The target was a MerR family transcriptional regulator from Bacillaceae.

Target sequence: MHEKNKDEVVYTLKDTVKLTGLSVDLIRLYEKEFNLQIQRTEGGHRRYNKQNIDLLTEIKKRIQEQNWSYKMINQWLQGEIVPETVEVQSNLEKKVQSLEEKVQELLNRSEKDEQFQLALIQRLDEQGSLIKKLTEKLDHQDKYIENNLEKRDEKLTSAIREISDTKKLIAAAQENLDSKPKGFWSKIFGG

Starting minibinder: MSPAERRIQRAKRRYLRELRRLQREGERTAEAVQEAGSGPEADRLIERLIRLMERAARLMARV

Backbone model:
């Protein structure tokens, strides 16, 4: 229906700042958060009617003077609450916030336990890799010794060199194992 | 192969078998940790995993 004369007086954004006492940023935020129906020109410029001004002023009063949350404003706009229940809603909001904080604390603790478990499993995988490398080195030494008795001096010289190399790998592996922060292990045993 | 070399070979095989056994037990224990998630059962399994890893590390250090 093409209704006439409903919104004959219109205001610019600048005018609306003066009339409501809200900043440009707050007017835009309230428009977005509360899905306000603001007319626009063909150039995209906002045009506010009297109903828009009155609504922004009431939202401002409830948020700034009466400490309503954005959720409570939306409920009010949907007809779900009335101003007289604000004090009761505020106490309930405080209790919900306290519960949410406790839940977040429990989730953070669970996340730290998971991070610790994953780090421990990663260390287990690293140790498995070192065991594999050690196995390969020792099997290589065995094959040298088994294959040719007439070259015993050459095999002994090569085995000594390989043992020296293996000791270097083991020493490097032990240094890596010892490099973890003590707090890591203390958390495990601290229980 | 000389008797001395045979003794060295048996010692190496026993050593490697024990290392692999500890690693496999650690891997099974890690799976149980992940299935338990958190709580007293997970904590007990984590302590076991750490002991297994420490035993393997000490055994590797003896070489």
């Amino acid at each position: 229906m093409h209704e006439k004369n409903k919104d004959e007086v219109v205001y610019t954004l600048k005018d609306t700042v003066k009339l409501t006492g809200l900043s440009v940023d707050l007017i835009r935020l309230y428009e977005k958060e509360f899905n306000l129906q603001i007319q626009r020109t063909e150039g995209g410029h906002r045009r506010y009617n009297k109903q828009n001004i009155d609504l922004l002023t009431e939202i401002k009063k409830r948020i700034q003077e009466q400490n309503w949350s954005y959720k409570m404003i939306n409920q009010w706009l949907q007809g779900e609450i009335v101003p007289e229940t604000v004090e009761v809603q505020s106490n309930l909001e405080k209790k919900v916030q306290s519960l949410e904080e406790k839940v977040q604390e429990l989730l953070n603790r669970s996340e730290k336990d998971e991070q610790f478990q994953l780090a421990l499993i990663q260390r287990l995988d690293e140790q498995g890799s070192l065991i594999k490398k050690l196995t390969e080195k020792l099997d290589h030494q065995d094959k040298y010794i088994e294959n040719n008795l007439e070259k015993r001096d050459e095999k002994l010289t090569s085995a000594i060199r390989e043992i020296s190399d293996t000791k270097k790998l083991i020493a490097a592996a032990q240094e890596n194992l010892d490099s973890k922060p003590k707090g890591f292990w203390s958390k495990i045993f601290g229980g | 192969m000389s008797p001395a070399e045979r003794r060295i070979q048996r010692a190496k095989r026993r050593y490697l078998r024990e290392l692999r056994r500890l690693q496999r037990e650690g891997e099974r224990t890690a799976e149980a940790v992940q299935e338990a998630g958190s709580g007293p059962e997970a904590d007990r399994l984590i302590e076991r995993l750490i002991r297994l890893m420490e035993r393997a590390a000490r055994l590797m250090a003896r070489v």

All structures and all changes in binding described here came from computation, and none was measured.

Trial 1 made the replacement L16Q in the binder's first helix, where leucine had rested against target T135 and L138. Predicted binding was reduced. The variant could not be placed reliably on the target, probably because a polar amide was a poor substitute for leucine on this largely nonpolar patch.

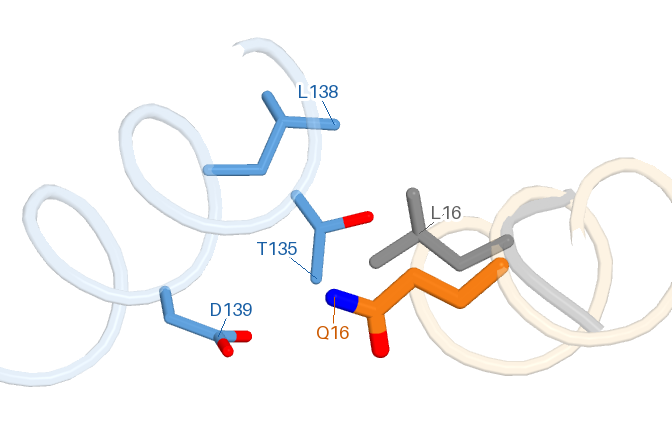
L16Q overlaid on the earlier pose near target T135, L138 and D139, with the old side chain gray, the new one orange and target residues blue. Dashes in these pictures mark polar contacts in a single prediction; only those that persist from model to model count as bonds in the text.

Trial 2 introduced A61F in the second helix, at an alanine that only grazed target Q174. The replacement was predicted to be damaging. No dependable binding mode emerged, so there were no new contacts to explain it, although a rigid ring may have been hard to accommodate.

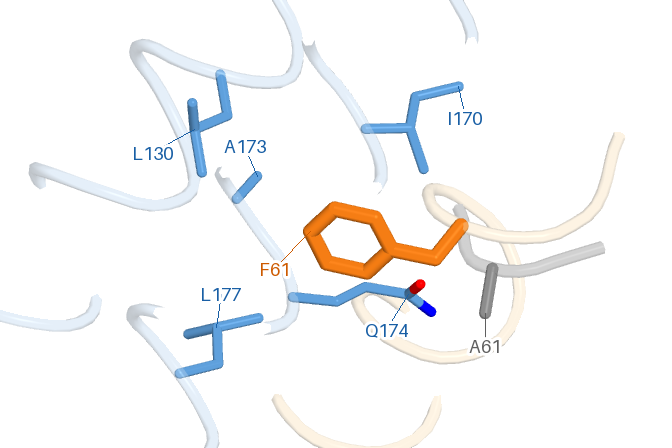
A61F on the earlier pose, with target L130, I170, A173, Q174 and L177.

Trial 3 paired Q9K with G37S. Binder Q9 had hydrogen-bonded to target D142, and the backbone of loop residue G37 to target Q117. The pair reduced predicted binding and left the binder's placement uncertain. Either hydrogen bond might have been disturbed, but the two effects could not be separated.

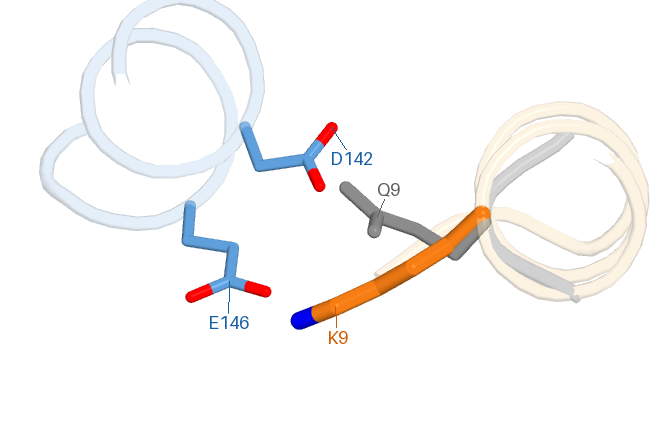
Q9K on the earlier pose, beside target D142 and E146.

Trial 4 tested I46Y, at a second-helix isoleucine lying against target F116 and Q117. Predicted binding fell, and no convincing complex formed. The long aromatic side chain may not have fitted the space available.

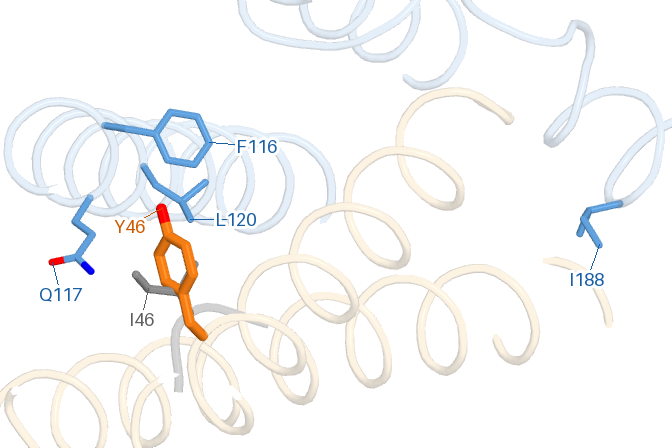
I46Y with target F116, Q117, L120 and I188.

Trial 5 combined L49F and M60T in the second helix. Binder L49 had contacted target L120 and L124, while M60 had met target Q127. Together they were predicted to be damaging, and the binder had no well-defined position. Extra bulk at 49 or lost reach at 60 could have been responsible.

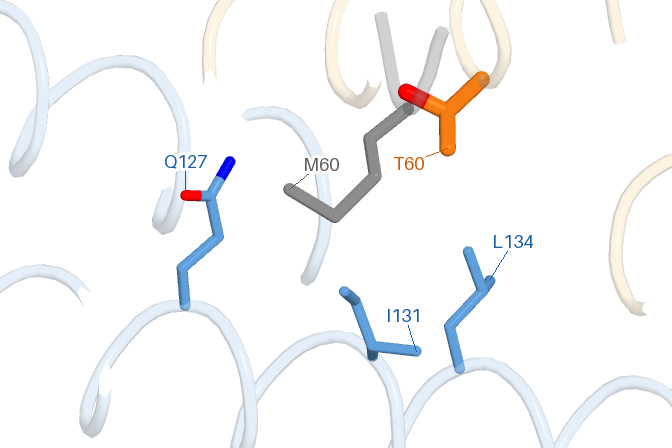
M60T on the earlier pose, near target Q127, I131 and L134.

Trial 6 returned to the isoleucine beside target F116 and Q117 with I46L. Predicted binding was again reduced, with no trustworthy arrangement to inspect. Since leucine and isoleucine are isomers, hydrophobicity alone seemed insufficient here. The starting design was still the baseline, the best design so far.

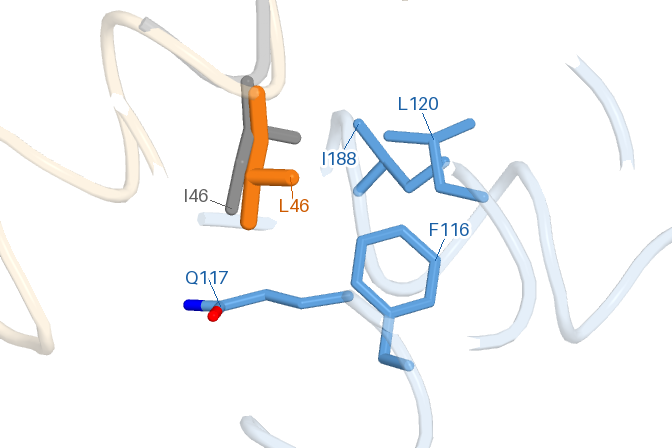
L46 from the I46L variant on the earlier pose, among target F116, Q117, L120 and I188.

Trial 7 made two first-helix replacements, Y15L and Q34R. The tyrosine had touched target L134, and the glutamine target I121. Predicted binding improved, and both entered the baseline. L15 had no persistent contact, whereas R34 still lay against target I121. The binder shifted, bringing its R13 onto target L138 and into a salt bridge with target D142, and its M60 onto target L134. The benefit may have come from this repositioning, though neither replacement could be credited alone.

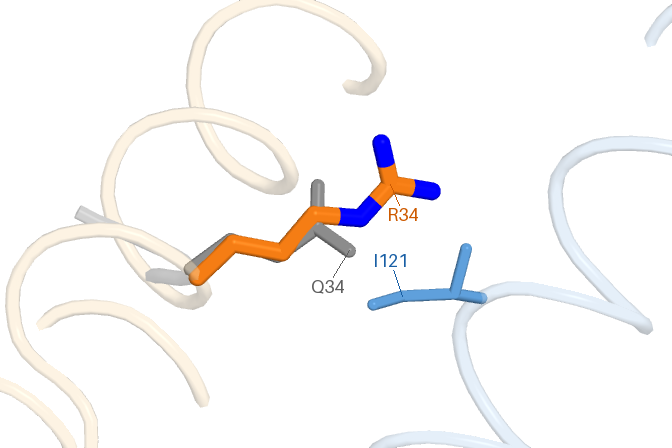
Q34R beside target I121, with the old binder overlaid on the new pose.

Trial 8 brought I46N, A57L and A61R into the second helix. In the baseline, I46 sat against target F116 and Q117, A57 met target I163, and A61 brushed target I160. The combination was predicted to be advantageous and was carried forward.

The pose moved again. Binder N46 contacted target F116 and L120 and hydrogen-bonded to Q117. L57 settled against target L99, E100 and V103, and R61 formed a salt bridge with target E100. Elsewhere, binder Q9 and Q23 gained hydrogen bonds to target D142 and Q127, respectively, and I50 reached target L107. Binder G37 lost its bond to target Q117, and M53 left target L120. A larger nonpolar side chain and a complementary charge plausibly suited the stretch around target E100, but the individual contributions were unresolved.

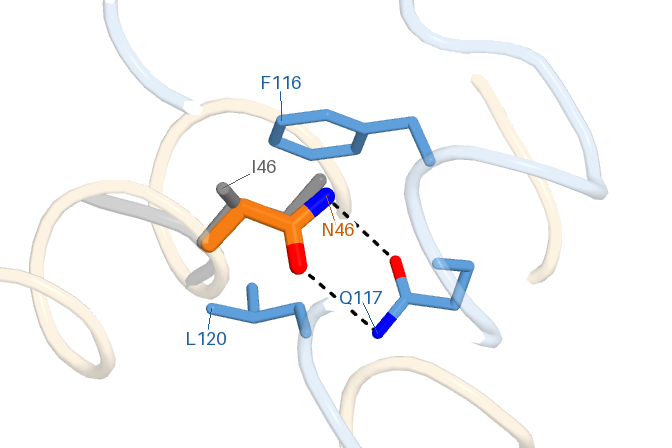
I46N with target F116, Q117 and L120, the old binder overlaid on the new pose.

Trial 9 tried I50L at a second-helix position touching target L107 and L120. This improved predicted binding, and L50 joined the baseline. Leucine kept both contacts and added target L106 and F116, while binder E54 came against target L107. Moving the side-chain branch farther from the backbone apparently gave a better fit to this hydrophobic cluster.

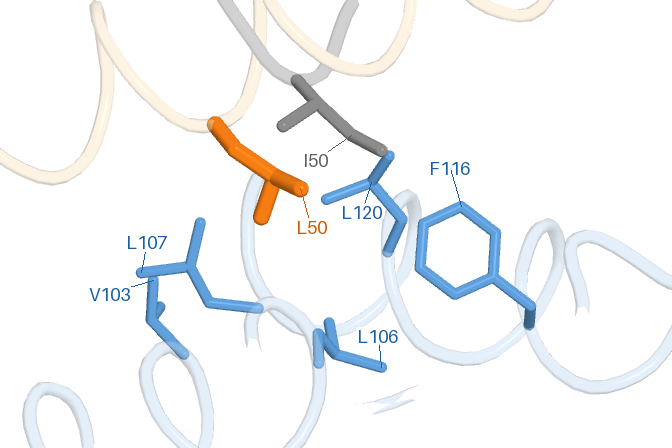
I50L among target V103, L106, L107, F116 and L120.

Trial 10 combined R6Y, L16K and N46H. Binder R6 had skimmed target L149, L16 had nestled against target L134, T135 and L138, and N46 had contacted target F116 and L120 while hydrogen-bonding to Q117. Predicted binding was greatly reduced. The binder adopted a different pose in which none of the new residues held a lasting contact. Placing a charge on the nonpolar patch at 16 was a plausible cause, consistent with L16Q, but the other replacements may have contributed.

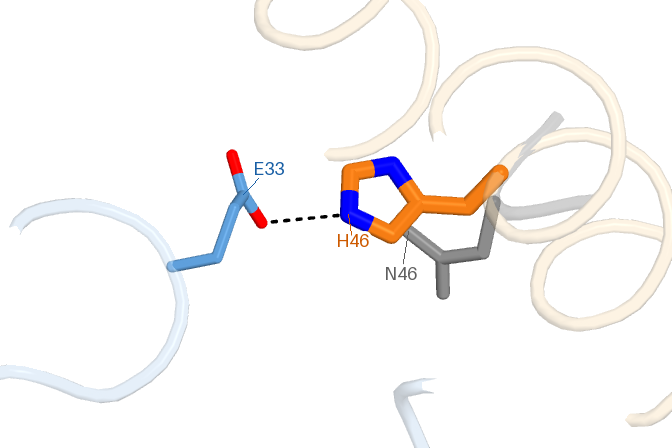
N46H with target E33, the old binder overlaid on the new pose.

Trial 11 joined R34K to L49Q. By then binder R34 had no regular partner on the target, while L49 lay against target L120 and L124. The pair was predicted to be severely damaging, and no reliable complex was obtained. The loss of leucine's hydrophobic packing seemed a likelier cause than the conservative change at 34, although it was not tested alone.

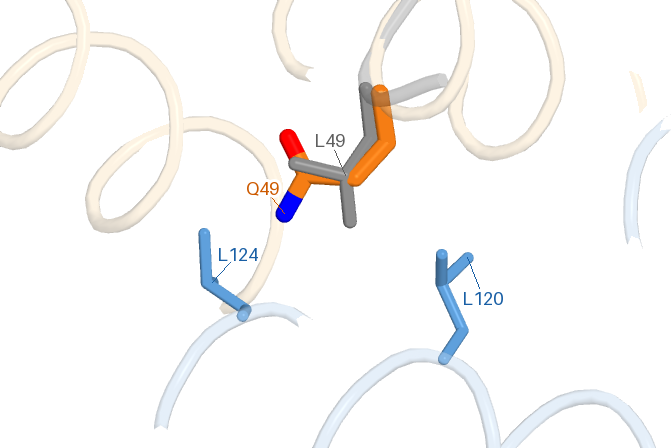
L49Q on the earlier pose, beside target L120 and L124.

Trial 12 examined M60L, where methionine spanned target V96, Q127, L130, I131 and L134. Predicted binding declined. Leucine retained only target V96 and I131, and a new hydrogen bond from binder Q23 to the backbone of target G128 did not make up the difference. The shorter, branched side chain probably could not cover the same surface as flexible methionine.

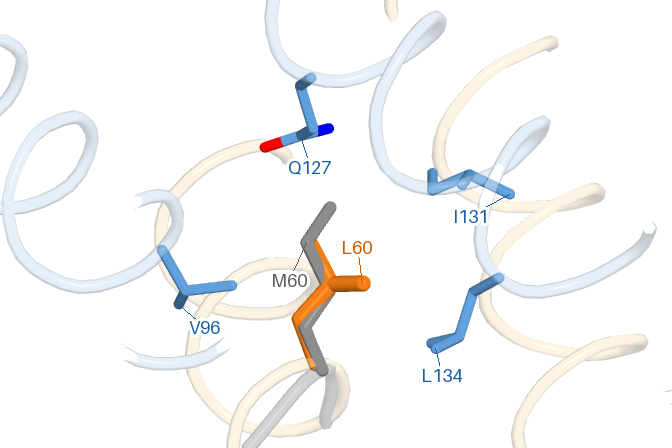
M60L with target V96, Q127, I131 and L134, the old binder overlaid on the new pose.

Trial 13 placed M1I at the binder's N-terminus, which lightly touched target L149 and R152. Predicted binding was essentially unchanged, and the baseline kept M1. Isoleucine made only glancing contact with target R152, suggesting that little depended on this side chain.

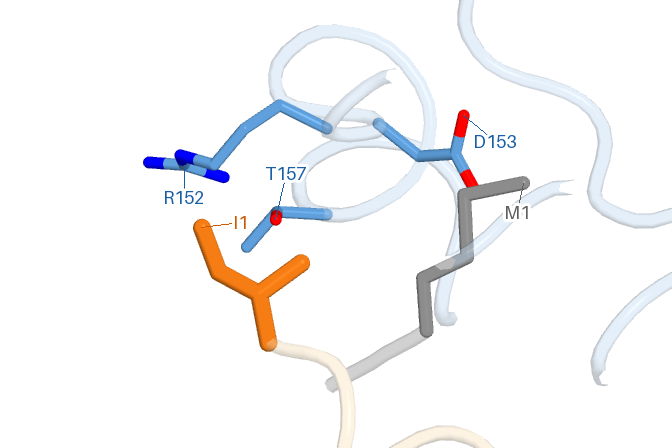
M1I near target R152, D153 and T157, the old binder overlaid on the new pose.

Trial 14 paired E5F with M60I. Binder E5, in the first helix, had touched target I81, and M60 had covered target V96, Q127, L130, I131 and L134. The pair was predicted to be tolerated, with no clear gain, and was not retained. F5 spread over target E80, I81, V82 and I145, while I60 held only target V96 and L134. Binder R61 traded packing against target E100 for V96, and binder Q9 left target I145. The ring may have offset a loss at 60, or keeping target L134 may have made isoleucine less costly than leucine.

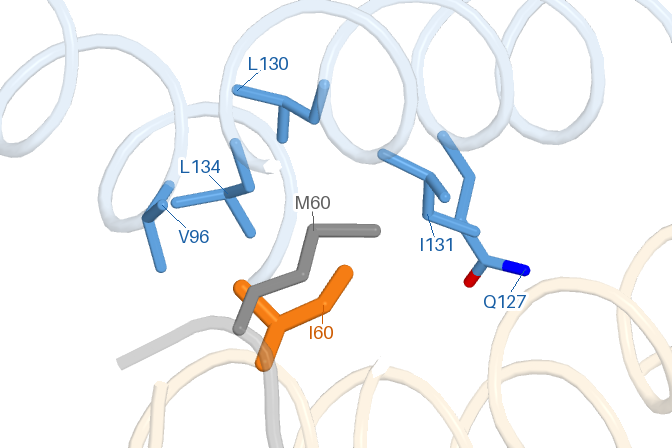
M60I among target V96, Q127, L130, I131 and L134.

Trial 15 introduced E54L in the second helix, where glutamate had leaned on target L107. The replacement was predicted to be advantageous and became part of the baseline. Binder L54 and M53 both now met target V103, and R58 gained a salt bridge to target E100. Binder N46 lost contact with target L120, and R61 lost its packing against target E100 but kept the salt bridge. Leucine likely suited this nonpolar surface better, and removing a negative charge near target E100 may also have helped.

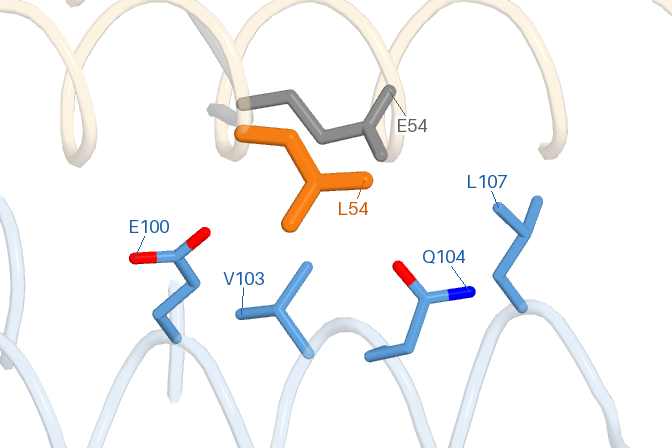
E54L with target E100, V103, Q104 and L107.

Trial 16 combined L19W in the first helix with L54N in the second. These leucines had contacted target I131 and V103, respectively. Predicted binding dropped sharply, and the binder could not be positioned with confidence. Crowding by tryptophan, loss of nonpolar contact at 54, or both could have accounted for it.

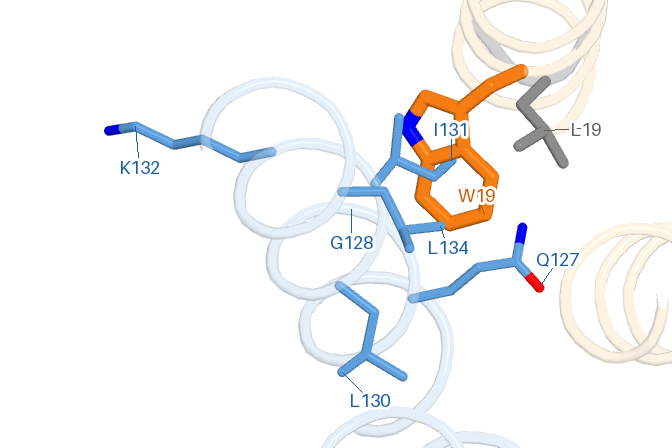
L19W on the earlier pose, near target Q127, G128, L130, I131, K132 and L134.

Trial 17 tested I8R and E27M in the first helix. Binder I8 had no consistent target contact, and E27 rested on target L124. Predicted binding stayed about the same, so neither was kept. R8 likewise found no stable partner, and M27 touched the same target leucine. The contact at 27 perhaps needed only the aliphatic stretch that glutamate and methionine share.

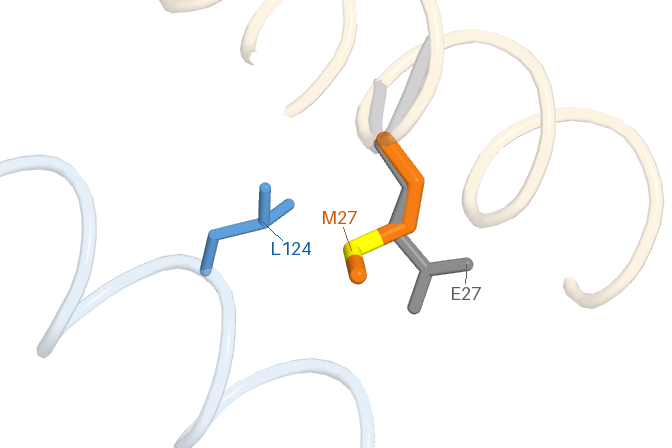
E27M beside target L124, the old binder overlaid on the new pose.

Trial 18 made A56V, at a second-helix alanine just within reach of target Q127. Valine was predicted to be tolerated without clear benefit, and the baseline stood. V56 pressed against target Q127 and the pose shifted. Binder R51, L54 and L57 gained contacts with target L107, E100 and Q127, respectively, while binder L19, L49 and M60 lost theirs with target I131, L124 and Q127. The gains and losses appeared to cancel.

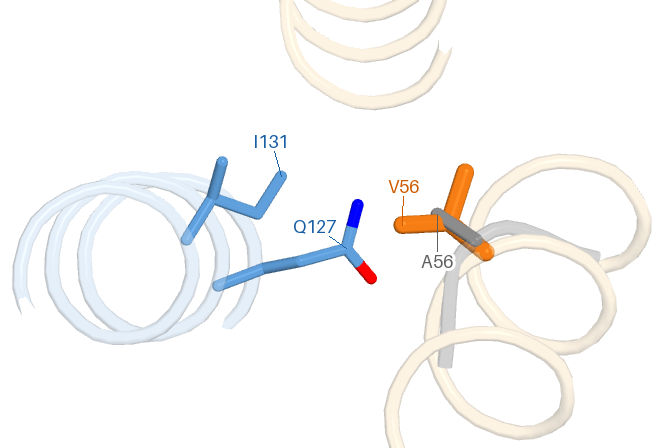
A56V near target Q127 and I131, the old binder overlaid on the new pose.

The best design overall was the baseline established in trial 15, carrying Y15L, Q34R, I46N, I50L, E54L, A57L and A61R. Its predicted binding was greatly improved over the start, and its interface was modelled with confidence.

Final minibinder: MSPAERRIQRAKRRLLRELRRLQREGERTAEAVREAGSGPEADRLNERLLRLMLRALRLMRRV

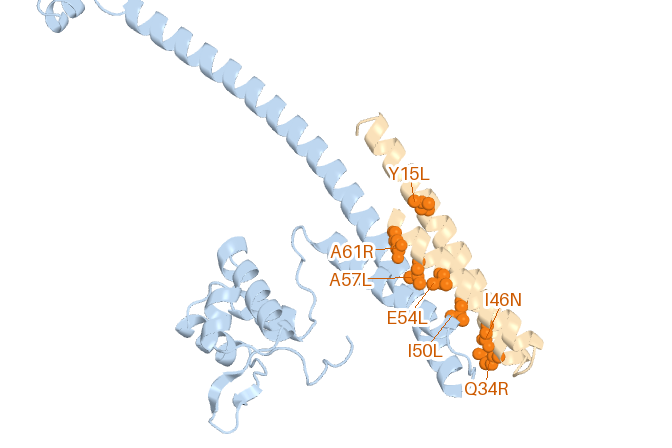
The whole final complex, with the target pale blue, the binder pale orange and side chains that differ from the start shown as orange spheres.

The predictions favored a binder that laid aliphatic side chains along the target's hydrophobic helical surfaces. On the first helix, L16 covered target L134, T135 and L138, and L19 met target I131. On the second, L49 and L50 together covered target L106, L107, F116, L120 and L124, while binder M53, L54 and L57 gathered around target V103. Binder M60 reached from target V96 to L134. Single replacements gave the clearest support for leucine at 16, 50 and 54, and for methionine over leucine at 60.

Around that core, the favored design matched polar partners: binder R13 with target D139 and D142, binder R58 and R61 with target E100, and the amides of binder Q23 and N46 with target Q127 and Q117, respectively. These pairings were seen in the models but not tested individually. Binder positions 1, 8, 27 and 56 accepted the alternatives tried.

The predictions argued against glutamine at 16, tyrosine or leucine at 46, and phenylalanine at 61, all tested in the starting design. With less certainty, because the replacements came in combinations, they also disfavored lysine at 16, polar side chains at 49, 54 and 60, and bulky aromatic rings at 19 and 49.